Mutating a minibinder against a GyrI-like domain-containing protein

Target, from the Terrabacteria group: MASVVEPRIEHHPCRALAGIGFFGDPFRTGAGWTEENEIGRLWHRLLGYLGLPECPYAHPAVFYEVHVRNQVTPVTGEYEVFIGFEPPPAAPVPVELCLKHLPEADYAVFSVRGDQVQGDECIVDGWLASAGYEVTTSFGIQRYDHRFLGLDRLDESELDLMVPLRPRESR

Starting binder: SAIVLWQMMILTWWFLMLAMRKYRRERREGGDDETIRRLERMIEFLRRLYERLRRRYDRAEREERRR

This is the structural model for those sequences.
């Protein structure tokens, strides 16, 4: 049975991520179908840092890839990519990492498997409208946890697409 | 909406890049034919999906800017 998996709604308080970022158009640098781009370089740098003996953090169980667009994105294609994790409370943040603060928000959370990526935005927009929500922010999140099994088992892997929401105000 | 299309386009591109890294590794290291053919089909599917999402995204952005 082919089914459209309904998203779940998750409420998240204000929170901080420790990590690293890149601002630009990773697709322009990669010239389309190249296997290396700036997003992949960010992951490599962050995971490499976390493997250093001087790193103060235990290896995180969950990583967030945050994409932030702004007013120039429709014109230039440029946006911010930040890759990070929730640091322990009160832990100092080393100079190698930055903080990204996420606002309190409700999210529609879609679990996505690598061989079942659906590209029909009408279904997603239709679901949001029928549930009384609209997308009002300029960011989105990909959440990686133990379900992401790496390149060797990409078609067995899952991750979450988190789309920030607010209720529609008409009425 | 343009934002949702943008999110799906980025996710599709990311999976495509991962699949292409694995494909090149398998070709370089002499992986079995079935694995290589499966990766070729996955890459072609993701490429077509990305191109469709990109066209829809560009249209949605133009329409939203006209408001």
């Amino acid at each position: 049975m082919a089914s459209v998996v309904e998203p779940r709604i998750e409420h998240h308080p204000c929170r901080a991520l420790a990590g690293i970022g890149f601002f630009g158009d990773p697709f322009r640098t990669g010239a389309g179908w190249t296997e290396e781009n700036e997003i992949g370089r960010l992951w490599h740098r962050l995971l490499g840092y976390l493997g250093l003996p001087e790193c103060p953090y235990a290896h995180p169980a969950v990583f967030y890839e945050v994409h932030v667009r702004n007013q120039v994105t429709p014109v230039t294609g440029e946006y911010e990519v930040f890759i990070g994790f929730e640091p322990p409370p009160a832990a100092p943040v080393p100079v190698e990492l930055c903080l990204k603060h996420l606002p309190e928000a409700d999210y529609a959370v879609f679990s996505v498997r690598g061989d079942q990526v659906q590209g029909d935005e009408c279904i997603v927009d239709g679901w949001l409208a029928s549930a009384g929500y609209e997308v009002t922010t300029s960011f989105g999140i990909q959440r990686y946890d133990h379900r992401f099994l790496g390149l060797d088992r990409l078609d067995e892997s899952e991750l979450d697409l988190m789309v920030p929401l607010r209720p529609r105000e008409s009425r | 909406s343009a934002i949702v299309l943008w999110q799906m386009m980025i996710l599709t591109w990311w999976f495509l890049m991962l699949a292409m890294r694995k494909y090149r590794r398998e070709r370089r290291e002499g992986g079995d034919d079935e694995t290589i053919r499966r990766l070729e089909r996955m890459i072609e599917f993701l490429r077509r999906l990305y191109e469709r999402l990109r066209r829809r995204y560009d249209r949605a952005e133009r329409e939203e800017r006209r408001r």

All structures and changes in binding described here are computed predictions, not measurements.

1. Binder V4 rests against target V124, while binder E61 forms a salt bridge with target R69 and touches P74. What do V4K and E61K do to predicted affinity? Prediction: They lower it, and the starting binder remains the running best. The complex cannot be modelled reliably. Lysine may suit neither a hydrophobic contact nor a place beside arginine, but the effects cannot be separated.

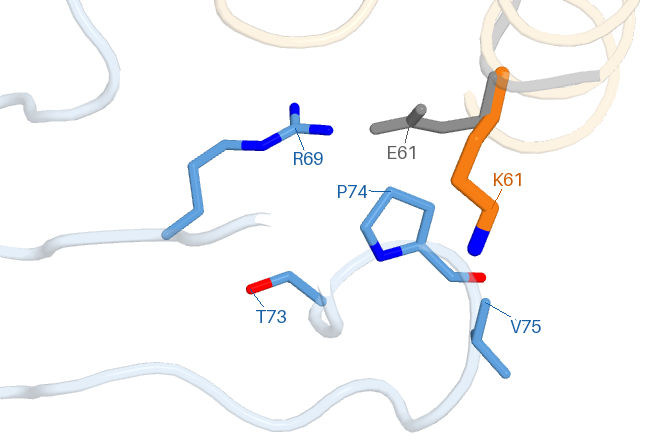
E61K, overlaid on the earlier pose near target R69 and P74, with the old side chain gray, the new one orange and target residues blue. Each close-up shows one of several predicted models, with close polar atoms joined by dashes; the text follows the consensus of the predictions, so the two can differ.

2. Binder V4, R47 and L53 touch target V124, W33 and G119, respectively. Do V4D, R47K and L53F weaken the modelled interaction? Prediction: Yes, they weaken it, and the mutations are dropped. The binder's placement is uncertain. Aspartate at position 4 may be costly, since it brings charge to a nonpolar contact near target E121 and D125.

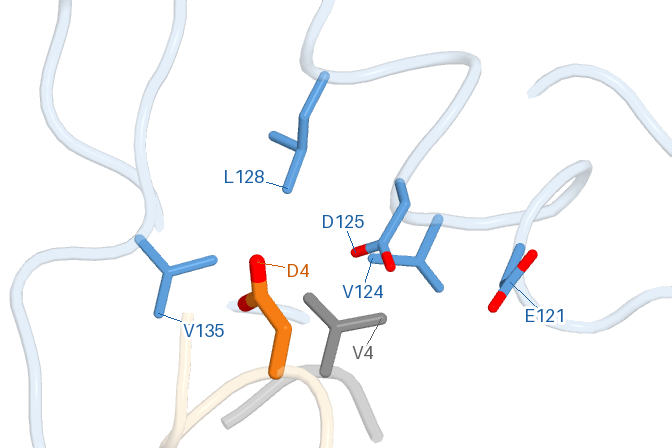
V4D among target E121, V124, D125 and V135.

3. Binder I3 contacts target R69, V135 and T137; binder L5 contacts target E121; and binder L11 contacts target V112, Q142 and L159. In what direction, if any, would I3E, L5H and L11Y move binding? Prediction: Downward, so the running best stands. No dependable pose emerges. Tyrosine might crowd the space leucine fills at position 11, though lost hydrophobic packing at position 3 could also matter.

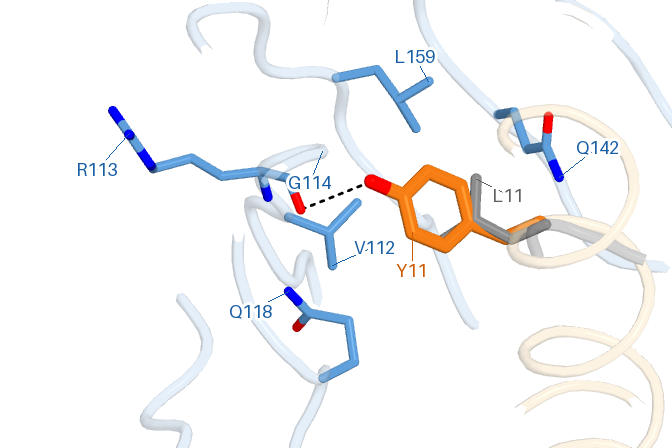
L11Y near target V112, Q142 and L159.

4. Binder A2 has no lasting target contact, while binder L5 and L49 lie against target E121 and V117, respectively. Categorise A2D, L5F and L49F together: affinity-enhancing, affinity-reducing or affinity-neutral. Prediction: Affinity-reducing, and none is kept. The rings may be too bulky, but without a trustworthy pose the cause stays open.

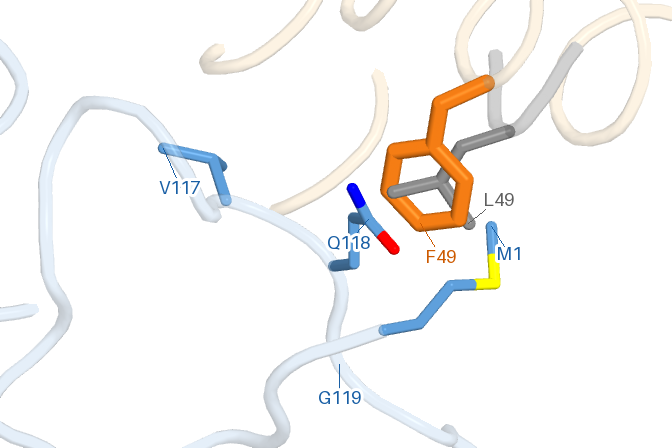
L49F beside target V117, Q118 and G119.

5. Binder R38 forms a salt bridge with target D155, and binder M42 grazes target L154 and D155. If R38P and M42L were made, would binding suffer? Prediction: No, it would improve, and this becomes the running best. Neither new residue holds a steady target contact, and binder R24 loses its salt bridge to target E35. The contacts do not explain the gain.

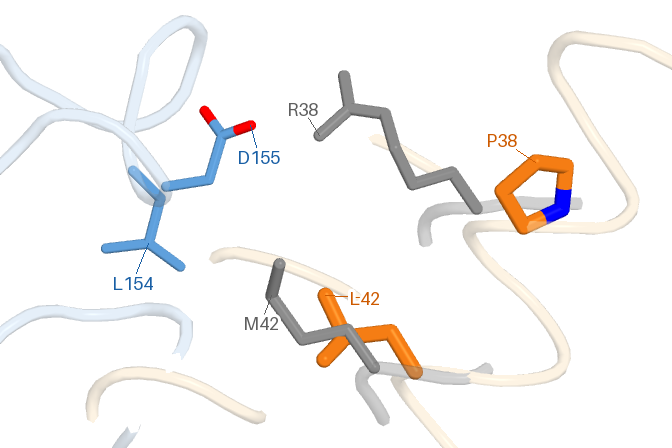
M42L and R38P near target L154 and D155.

6. In the running best, neither binder R21 nor L53 keeps a steady hold on the target. What do R21I and L53D do to predicted affinity? Prediction: They raise it, and both are carried forward. Binder I21 now meets target L151, and binder L18 gains contact with target L154, while D53 remains unengaged. Better hydrophobic coverage of these leucines may help, although neither mutation is tested alone.

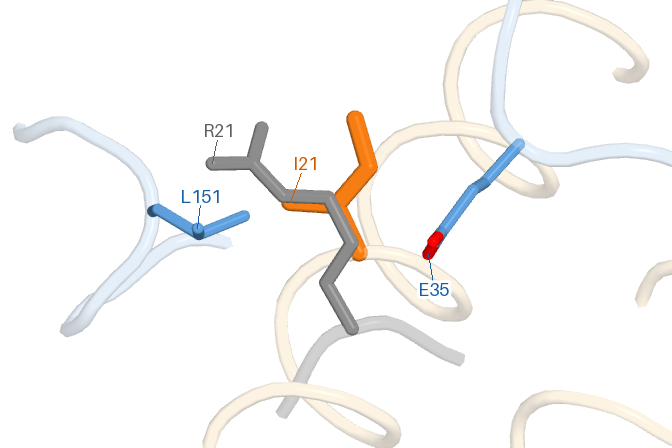
R21I near target E35 and L151.

7. Binder V4 touches target E121 and V124, binder R54 brushes target F27, and binder Y57 hydrogen-bonds to target R69. Do V4Q, R54E and Y57R weaken the modelled interaction? Prediction: Yes, greatly, and the design is set aside. Its pose is unreliable. Another polar replacement for V4 accompanies a loss, suggesting a nonpolar preference, but arginine at position 57 could also repel target R69.

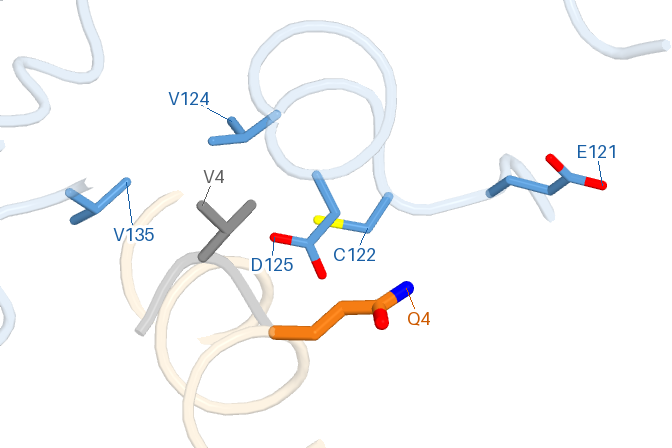
V4Q beside target E121, V124 and V135.

8. Binder W6 lies against target H67, R69 and Y79. Binder Q7 hydrogen-bonds to target H67 and touches G140 and L161, while binder K22 touches target L151. In what direction, if any, would W6D, Q7N and K22H move binding? Prediction: Sharply downward, leaving the running best unchanged. No convincing pose is found. Small, charged aspartate probably cannot replace tryptophan's broad packing surface, though the other mutations may contribute.

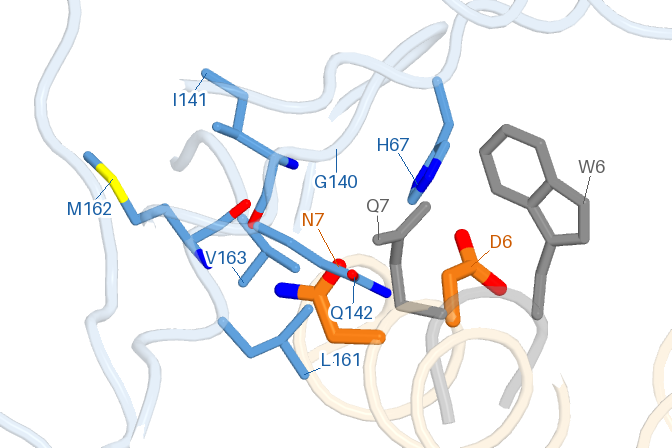
W6D and Q7N, overlaid on the earlier pose near target H67, G140 and L161.

9. Binder Q7 retains its hydrogen bond to target H67 and its contacts with G140 and L161. Binder M20 rests on target W33, and binder P38 has no steady partner. Categorise Q7L, M20R and P38R together: affinity-enhancing, affinity-reducing or affinity-neutral. Prediction: Affinity-enhancing, giving a new running best. Binder L7 gives up the hydrogen bond and sits against target G140 and V163. Binder R20 only skims target W33, and the restored R38 makes no lasting contact. Leucine's fit to a nonpolar strand surface is a plausible, unisolated cause.

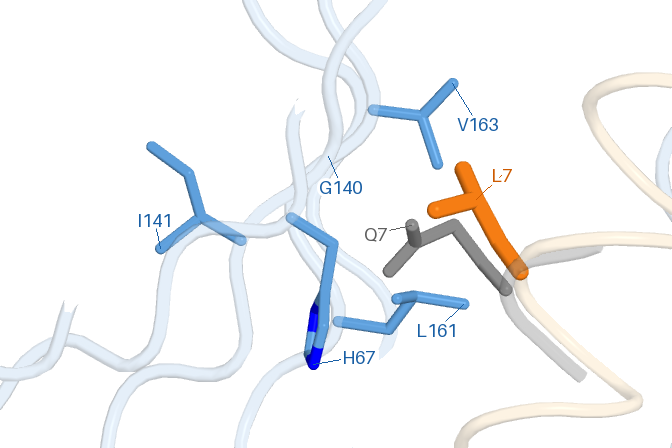
Q7L near target H67, G140, L161 and V163.

10. Binder M8 and L49 touch target G119 and Q118, respectively, while binder R65 grazes target P74 and V75. If M8W, L49A and R65E were made, would binding suffer? Prediction: No, it would improve, and all three are kept. Binder W8 spreads across target F110, V112, Q118, G119 and L161. Binder A49 makes only glancing contact, and binder E65 has no steady partner. The large ring probably fills hydrophobic space that methionine left open, though the gain belongs to the combination.

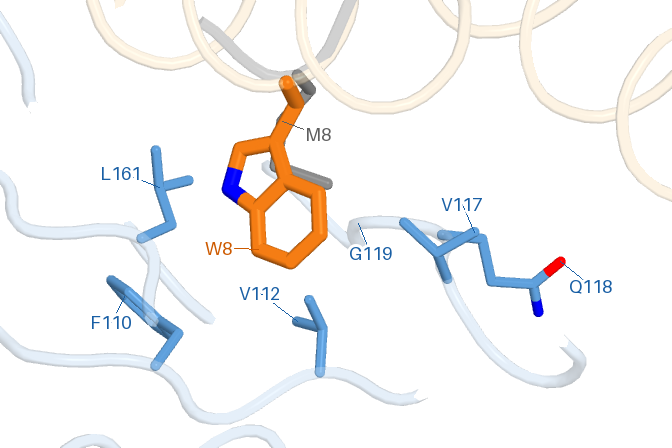
M8W among target F110, V112, Q118, G119 and L161.

11. Binder W14 contacts target I39, G40 and W43 and hydrogen-bonds to target E65 and Y144. The binder's own E65 has no steady contact. What do binder mutations W14R and E65A do to predicted affinity? Prediction: Nothing meaningful; affinity holds steady and neither is adopted. Binder R14 still touches target I39 and forms a salt bridge with target E65, which may offset the lost aromatic packing.

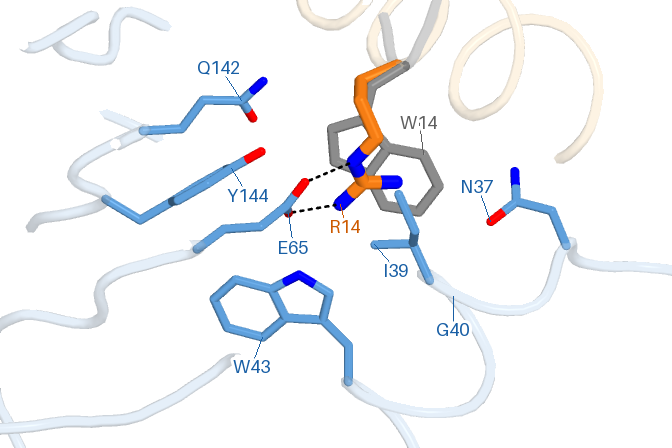
W14R near target I39, W43, E65 and Y144.

12. Binder W14 again starts against target I39, G40, W43, E65 and Y144. Binder R20 touches target W33, and binder K22 touches target L151 and forms a salt bridge with D152. Do W14R, R20M and K22A weaken the modelled interaction? Prediction: No, it is essentially unaffected, and the running best stays. Binder R14 again pairs with target E65, while binder M20 and A22 keep contact with target W33 and L151, respectively. The salt bridge to target D152 appears dispensable in this combination.

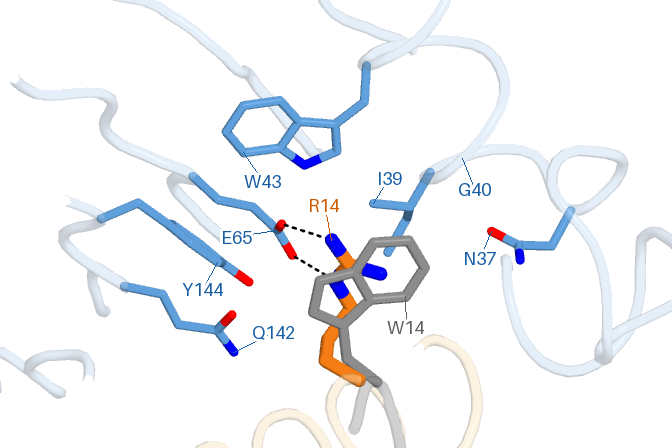
W14R with target I39, G40, E65 and Y144.

13. Binder I10 nestles against target F27, H67 and Y79; binder L18 contacts target L151 and L154; and binder R28 forms a salt bridge with target E35. In what direction, if any, would I10S, L18F and R28Y move binding? Prediction: Steeply downward, so the design is discarded. Binder S10 hydrogen-bonds to target Q142 but, of its old partners, keeps only F27. Binder F18 loses target L154, Y28 loses the salt bridge, and I3 and W6 slip off target R69. The new hydrogen bond seemingly cannot repay these combined losses.

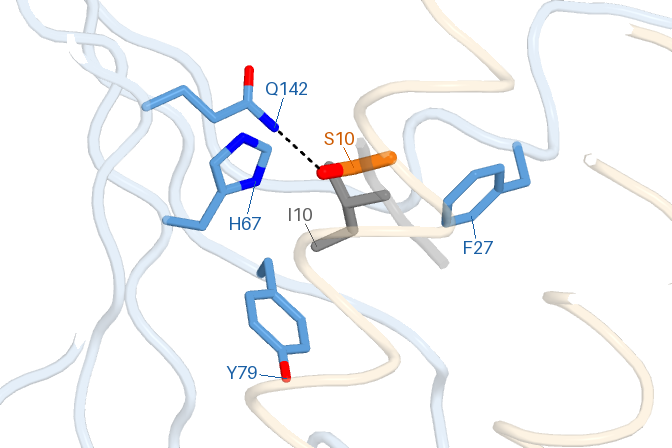
I10S among target F27, H67, Y79 and Q142.

14. Binder L5 touches target E121, and binder A49 just reaches target V117 and Q118. Categorise L5A and A49E together: affinity-enhancing, affinity-reducing or affinity-neutral. Prediction: Affinity-neutral, and neither is carried forward. Binder A5 still touches target E121, and binder E49 hydrogen-bonds to target Q118. Position 5 seems to need little bulk, and the new bond may merely replace bonds to water.

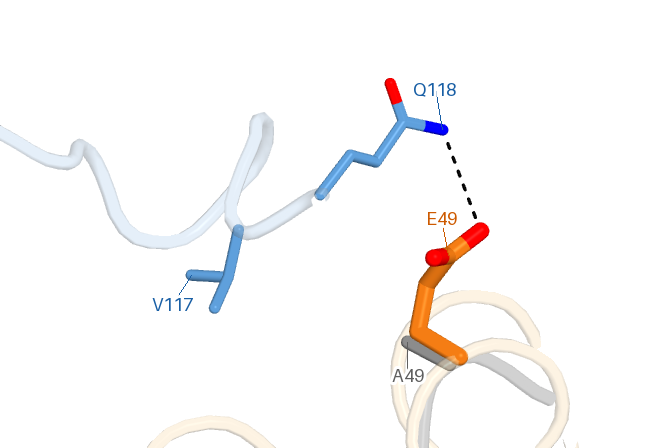
A49E beside target V117 and Q118.

15. Binder W13 covers target P26 and F27, binder F45 lies along target D115, Q116 and V117, and binder R56 grazes target G119, D120 and E121. If W13Y, F45S and R56I were made, would binding suffer? Prediction: Yes, it would, and the running best is retained. Binder Y13 keeps target F27 and hydrogen-bonds to the backbone of P26, but binder S45 only brushes target Q118 and binder I56 has no steady contact. Reduced aromatic surface, especially at position 45, is a likely explanation.

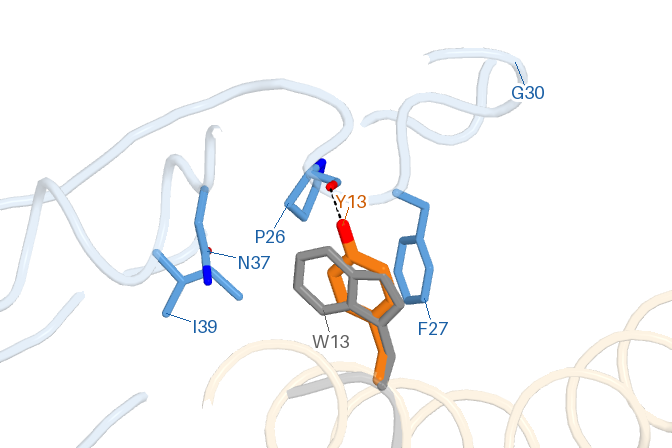
W13Y near target P26 and F27.

16. Binder F45 lies along target D115, Q116 and V117, while binder E61 forms a salt bridge with target R69 and touches P74. What do F45Y and E61I do to predicted affinity? Prediction: Nothing appreciable, and neither is kept. Binder Y45 stays against target D115 and Q116 and hydrogen-bonds to the backbone of V117 and Q118. Binder I61 keeps target P74 but loses the salt bridge. Either the effects cancel or both are small.

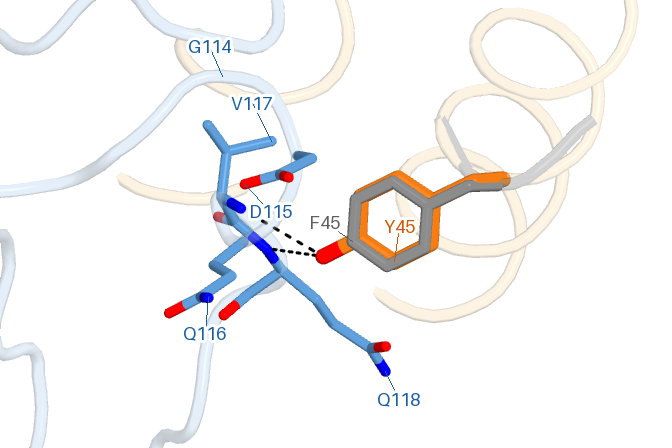
F45Y along target D115, Q116, V117 and Q118.

The overall best is design 10, with a confidently modelled interface and far better predicted binding than the start. It carries Q7L, M8W, M20R, R21I, M42L, L49A, L53D and R65E, with position 38 back to arginine.

Final binder: SAIVLWLWMILTWWFLMLARIKYRRERREGGDDETIRRLERLIEFLRRAYERDRRRYDRAEREEERR

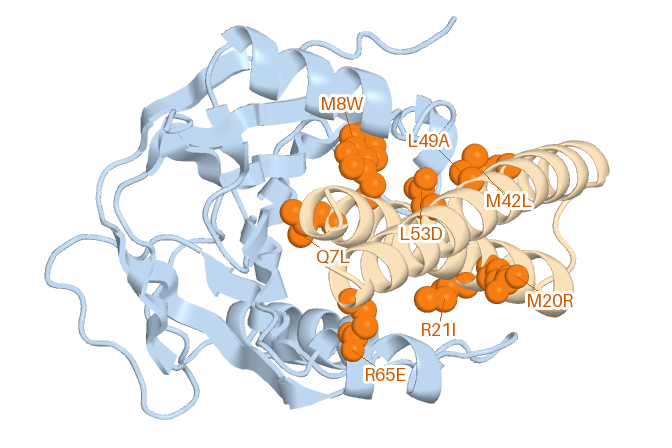
The final complex, with the target pale blue, the binder pale orange and side chains that differ from the start as orange spheres.

The predictions favor a broad hydrophobic face on the binder's first helix, though mutations always come in groups, so individual preferences are inferred. That face places tryptophan at position 6 against target H67, R69 and Y79, leucine at 7 against target G140 and V163, and tryptophan at 8 against target F110, V112 and L161. Aliphatic side chains suit position 4 at target V124, position 10 at target F27 and Y79, position 11 at target V112 and L159, and position 18 at target L151 and L154. Binder W13 and F15, against target F27 and L154 respectively, extend this face. Position 14 accepts tryptophan or arginine, both able to bond with target E65. On the second helix, position 45 favors phenylalanine or tyrosine along the target loop from D115 to Q118.

The predictions argue against polar or charged residues at binder position 4, small polar ones at 6, 10 and 45, and possibly larger rings at 5, 11, 18 and 49. Salt bridges from binder positions 22 and 61 appear expendable, and added hydrogen bonds bring no evident gain, so the predictions favor preserving hydrophobic packing first.